A protein surface that combines an exposed strand edge with a neighboring helix poses two chemical problems at once. The strand's backbone needs hydrogen-bond partners in the proper register, while the helix presents greasy and charged side chains close together. The transcription factor Pcc1, from Nitrososphaerota, offered such a site to a 68-residue minibinder. All structures and binding effects described here were predicted by computer, and none was measured.

Target sequence: MTPNSPTPPEISAFIQIRFKKKNEMYAVLRSLIADNTDFPNGLSIEMSPRDDDNNLLLCLSSKVGFETLLNTINELLEHISIAQKVISHA

Starting binder: PSPLELMERRLTERMEEILRKFEAAAEPGNPLEARFRVEVIPLGQVPGGPPLAKVTLEIFIVRRDPPQ

Folding the sequences together gives this model.
């Protein structure tokens, strides 16, 4: 597999979400893990919670173009919004 | 404008739309502030190909306290 053909630029996205409570951070994280199988091929995501400031870091990398990455970010944010609504109604 | 500048503009326009929608979906009792930065790091150019770049998109989402 040689990279002789033109390829789209590699793009990385880092999403930092600051939560007020550690429990909220982990509830959102669990929700996102449950949806792990919905990612397009050619995208990767790593999820890193940070306990000391309740900061959830999502690291995305795309080798299939920035349009696909942006669509995935939009879907992730929709899932986060839904998860936060569930937490607030629980 | 260079090809990298055009790419940065498109990324910026798309991210603004996405984050505006995300902020609008926030419940009034749980408001969110979202902002982003796009950084394009040129890596050179392959003859006959697109410009090479590492593109970094940073998105910051901060949950604000409800207005008193």
């Amino acid at each position: 597999m040689t990279p002789n053909s033109p390829t789209p630029p590699e793009i990385s996205a880092f999403i930092q979400i600051r939560f007020k409570k550690k429990n909220e951070m982990y509830a959102v994280l669990r929700s996102l893990i449950a949806d792990n199988t919905d990612f397009p091929n050619g995208l990767s995501i790593e999820m890193s919670p940070r306990d000391d400031d309740n900061n959830l870091l999502l690291c995305l990398s795309s080798k299939v173009g920035f349009e696909t990455l942006l669509n995935t970010i939009n879907e992730l944010l929709e899932h986060i919004s839904i998860a936060q609504k569930v937490i607030s109604h629980a | 404008p260079s090809p990298l500048e055009l790419m940065e503009r498109r990324l910026t326009e798309r991210m603004e739309e996405i984050l505006r929608k995300f902020e609008a979906a926030a419940e009034p009792g749980n408001p969110l502030e979202a902002r982003f930065r796009v950084e394009v790091i040129p890596l050179g150019q392959v003859p006959g190909g697109p410009p090479l770049a590492k593109v970094t998109l940073e998105i910051f989402i901060v949950r604000r306290d409800p207005p008193q």

In the starting model, the binder's second strand paired with the target strand around S12 to R18, and its first helix lay along the target helix from F66 to S81. Each trial mutated the reference, meaning the best design so far.

Trial 1, L11W, was predicted to be harmful. In the binder's first helix, leucine had touched both F66 and L70 of the target. Tryptophan kept only F66, and binder R10 lost its own contact with that ring, suggesting that the bulky indole fitted poorly between the helices.

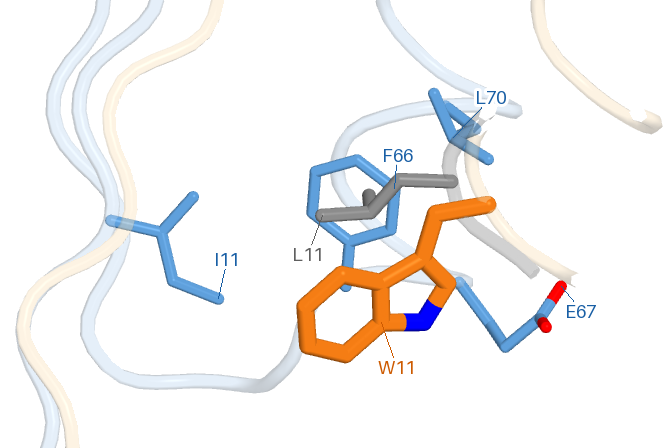
L11W near target I11, F66, E67 and L70, with the old side chain in gray, the new one in orange and target residues in blue. In every panel, a dashed line is a polar contact in that particular model; the text goes by what most predictions agree on, which may be fewer bonds.

R14H, one helical turn along, was also predicted to be harmful in trial 2. Arginine had formed a salt bridge with target E67 and a hydrogen bond to N71 while resting against L70. Histidine retained only the L70 contact, probably because it is shorter and mostly uncharged. Binder K21 also lost its hydrogen bond to target N74.

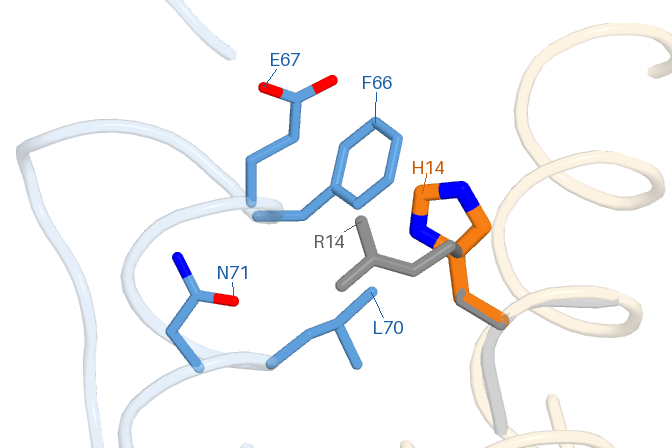
R14H beside target F66, E67, L70 and N71.

Trial 3 tested I59R, and the predicted effect was harmful. This isoleucine in the second strand had made backbone hydrogen bonds with target F14 and Q16 and nestled against I15 and I73. Arginine held no lasting contact, and the binder shifted on the target. A long, charged side chain was presumably hard to accommodate in that nonpolar spot.

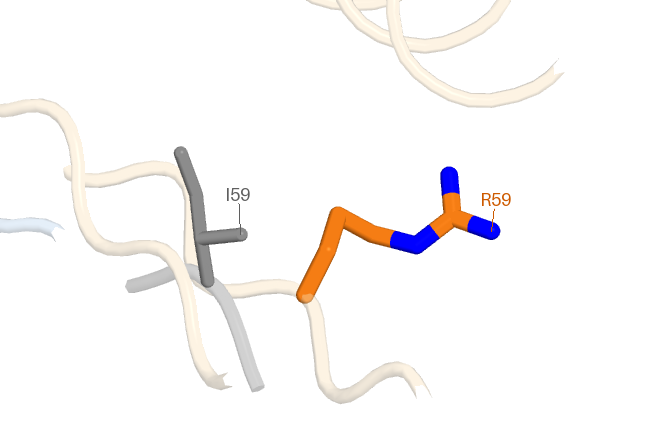
I59R, with the old binder superimposed on the new pose.

In trial 4, L19N+E58I was predicted to be very harmful. Binder L19, in the helix, had only grazed target L77, and asparagine lost even that. On the strand, position 58 stayed at the fringe of target F14. Binder K21 lost its hydrogen bond to target N74, but these small changes hardly explained so large a setback, and neither mutation could be singled out.

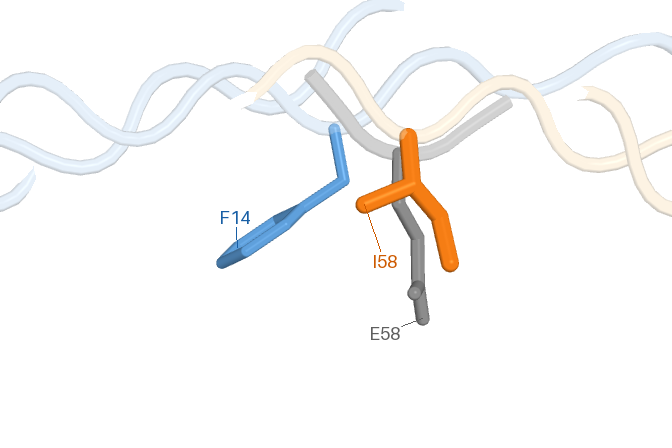
E58I next to target F14.

Trial 5 introduced R63Q, which was predicted to be helpful. Near the end of the binder's second strand, arginine had simply leaned on target K20. Glutamine kept that contact, touched target F19, and added hydrogen bonds to E24 and the K20 backbone, while its own backbone paired with target R18. A shorter, neutral side chain may have settled more easily among those positive residues. This design became the reference.

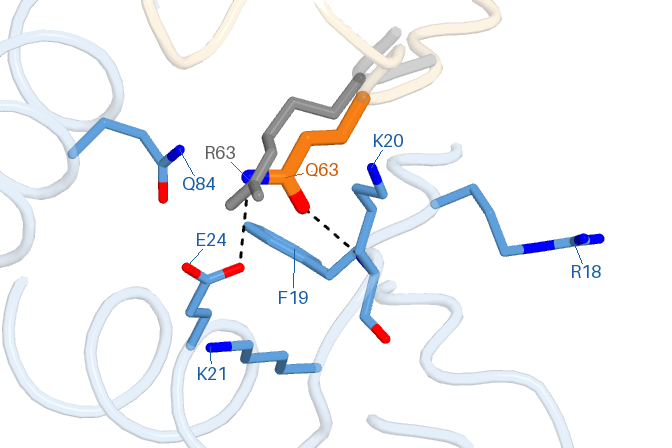
R63Q among target R18, F19, K20, K21, E24 and Q84.

The prediction for F22I+V62W in trial 6 was harmful. On the binder helix, the F22 ring had spanned target L77, I80 and S81, whereas isoleucine reached L77 and E78. Tryptophan at strand position 62 skimmed target R18, much as valine had, and binder Q63 lost its hydrogen bond to target E24. Losing the ring's broad coverage was a plausible cause, though the two mutations were not tested separately.

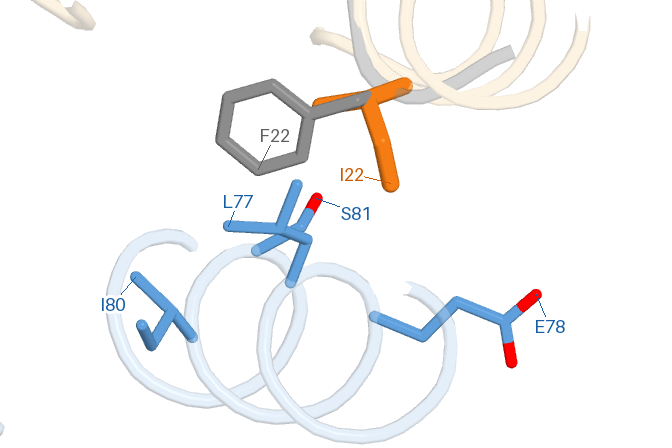
F22I against target L77, E78, I80 and S81.

Trial 7, N30M+F60T, was predicted to be harmless, with no clear benefit. In a binder loop, methionine rested on target Q84 and S88, which asparagine had only brushed. On the strand, threonine gave up most of phenylalanine's contact with target Q16. A gain may have offset a loss, or both may have mattered little. Neither mutation was kept.

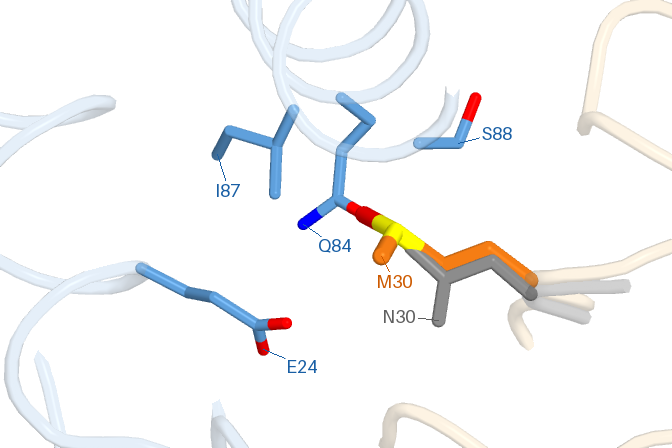
N30M near target E24, Q84, I87 and S88.

L52E made no appreciable predicted difference in trial 8. Neither leucine nor glutamate at this early position in the binder's second strand engaged the target consistently, which probably explained why the charge was tolerated. The reference kept leucine.

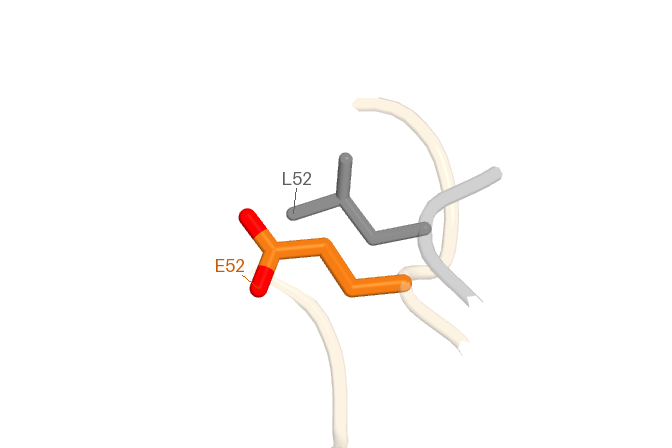
L52E, with no target residue near enough to be shown.

For trial 9, L57S was predicted to be very harmful. Serine preserved the binder strand's backbone hydrogen bonds to target S12 and F14 and still touched A13, so the contact partners alone did not explain the result. One possibility was that a small polar side chain left space unfilled where leucine had buried nonpolar surface.

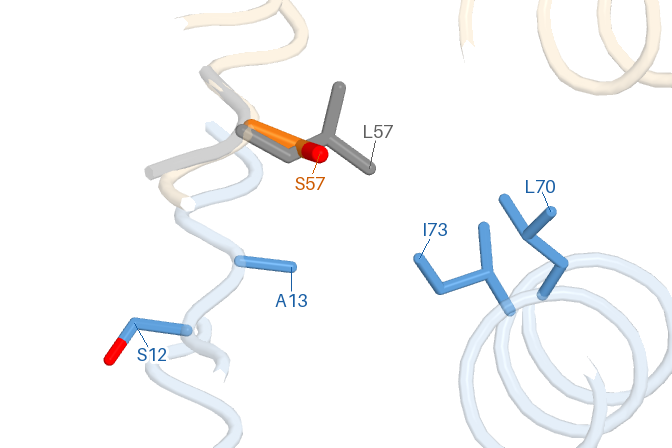
L57S with target S12, A13, L70 and I73.

Trial 10 combined L4Y+E58F, a pair predicted to be helpful. Near the start of the binder helix, tyrosine met target P6, where leucine had lacked a stable partner. On the strand, phenylalanine lay against target F14, which glutamate had scarcely reached. Binder M7 and P51 also gained contact with target P6, and binder L32 with target Q84. Aromatic rings stack well on proline and on each other, so either mutation could have contributed. Both joined R63Q in the reference.

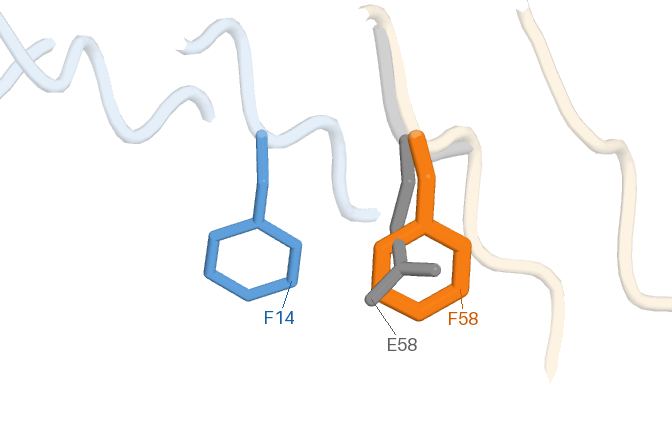
E58F alongside target F14.

In trial 11, N30Q was predicted to be neutral and was not retained. Asparagine in this binder loop had made glancing contact with target K20 and Q84, and glutamine made equally faint contact with E24 and S88. Lengthening the amide apparently found it no firm partner.

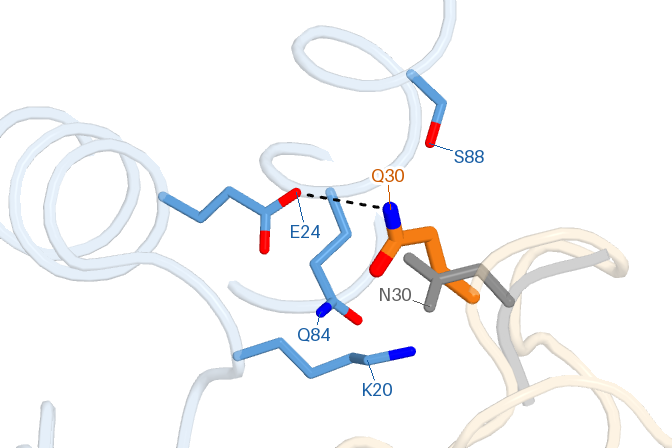
N30Q near target K20, E24, Q84 and S88.

V62R, in trial 12, came out as harmless in the prediction and left the reference unchanged. Like valine, arginine at this strand position only just reached target R18. The two positive charges may have had enough room to avoid each other.

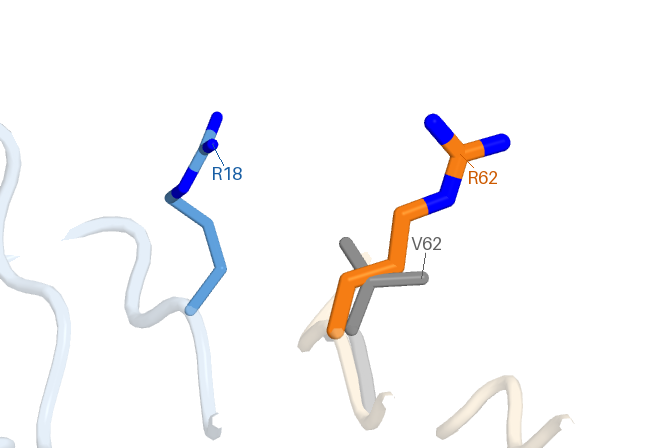
V62R beside target R18.

Trial 13, Y4K+L11Y, was predicted to be strongly harmful. Lysine lost the contact that binder Y4 had made with target P6, and binder M7 and P51 also let go of that proline. Tyrosine at position 11 still touched target F66, but neighboring binder R10 lost its salt bridge to target E67. Removing one ring and crowding the helix with another could both have cost something, the latter echoing L11W.

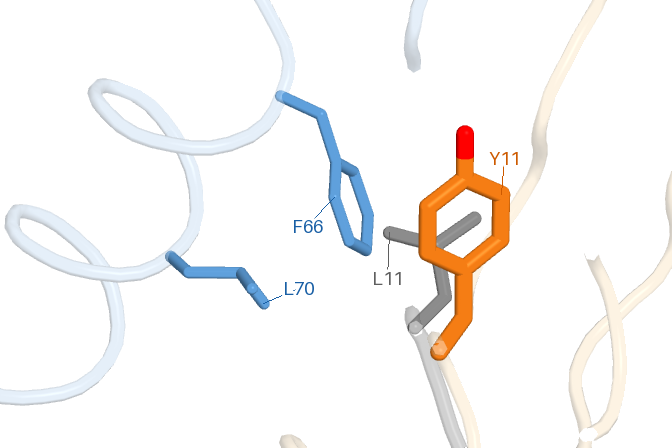
L11Y next to target F66 and L70.

With I59N in trial 14, the predicted effect was again very harmful. Asparagine kept the backbone pairing with target F14 and Q16 and the contact with I15, but no longer reached I73. Farther away, binder Y4 and M7 parted from target P6. Together with I59R, this suggested that the space between the target's strand and helix called for a hydrophobic side chain.

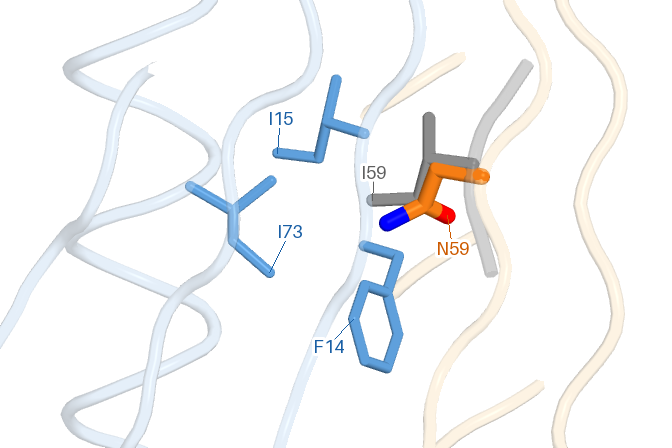
I59N with target F14, I15 and I73.

Trial 15 made the mutation L32V, which was predicted to be helpful. In the binder's first strand, valine had less contact with target Q84 than leucine had, while binder A53 gained a backbone hydrogen bond to target T7. The local contacts did not explain the benefit, although valine's preference for strands may have steadied the binder's sheet. V32 was carried into the reference.

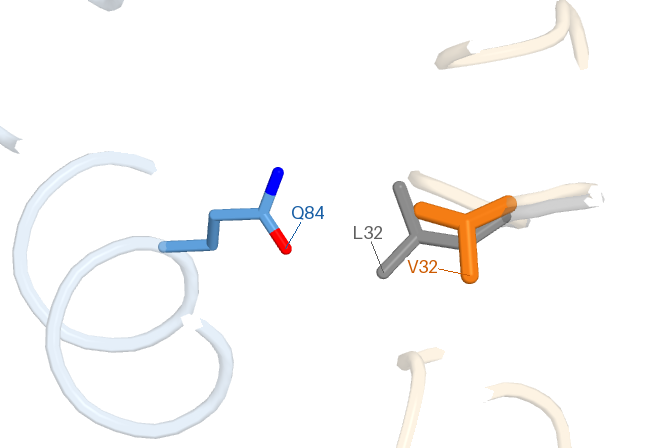
L32V near target Q84.

R10Y was predicted to be harmless in trial 16, but no improvement. On the binder helix, arginine's salt bridge to target E67 and contact with F66 gave way to a tyrosine hydrogen bond to E67. Binder V55 picked up target F66, while binder R14 and A53 lost their hydrogen bonds to target N71 and T7, respectively. The exchanges seemed to balance, and R10 stayed.

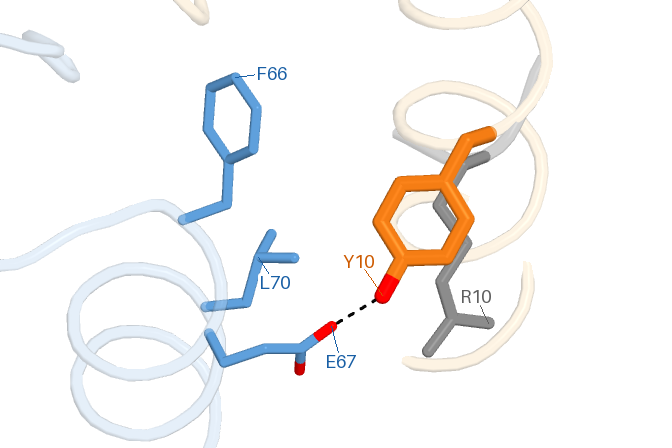
R10Y beside target F66, E67 and L70.

In trial 17, D65A was predicted to be harmful. Aspartate in the loop after the binder's second strand had formed a salt bridge with target K20, which alanine could not supply. That missing charge pair was the simplest explanation, though binder P3, Y4 and M7 also lost contact with target P6 at the other end of the site.

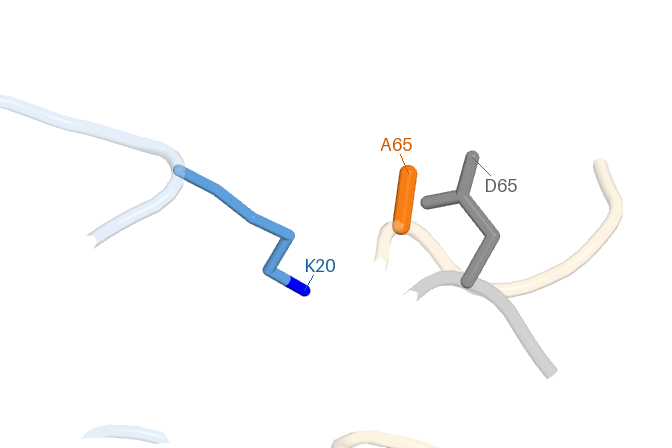
D65A next to target K20.

The best design overall came from trial 15 and carried L4Y+L32V+E58F+R63Q. It was predicted to bind far better than the starting design, and its interface was modelled with confidence.

Final binder: PSPYELMERRLTERMEEILRKFEAAAEPGNPVEARFRVEVIPLGQVPGGPPLAKVTLFIFIVQRDPPQ

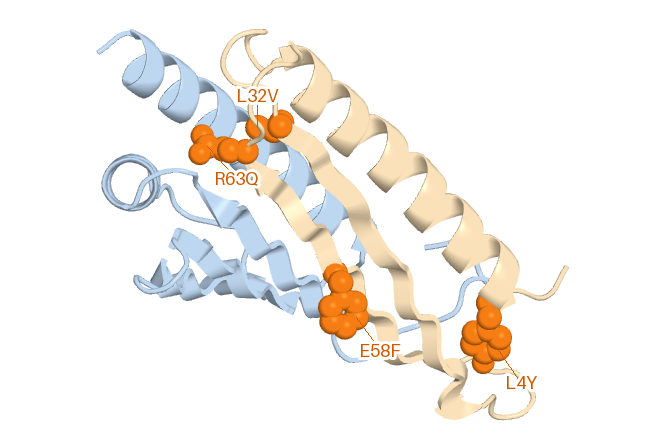
The final complex, with the target in pale blue, the binder in pale orange and side chains that differ from the start as orange spheres.

Against this target, the predictions favored a binder strand paired along the exposed edge, with binder positions 53, 55, 57, 59, 61 and 63 bonding to the target backbone from T7 to R18. Side chains on that strand mattered too: sizeable aliphatic residues were preferred at 57 and 59, and glutamine over arginine at 63. Just beyond it, aspartate at binder position 65 suited target K20.

On the binder helix, the models favored leucine at 11 against target F66 and arginine at 14 to reach target E67 and N71. Aromatic rings at binder positions 4, 22 and 58 covered target P6, the L77 patch and F14, respectively, though their support came only from paired mutations. Valine was preferred to leucine at binder position 32, while 10, 30, 52 and 62 each tolerated a substitution. The changes the predictions argued against were polar side chains at 57 or 59, bulky rings at 11, and removal of the charges at 14 and 65.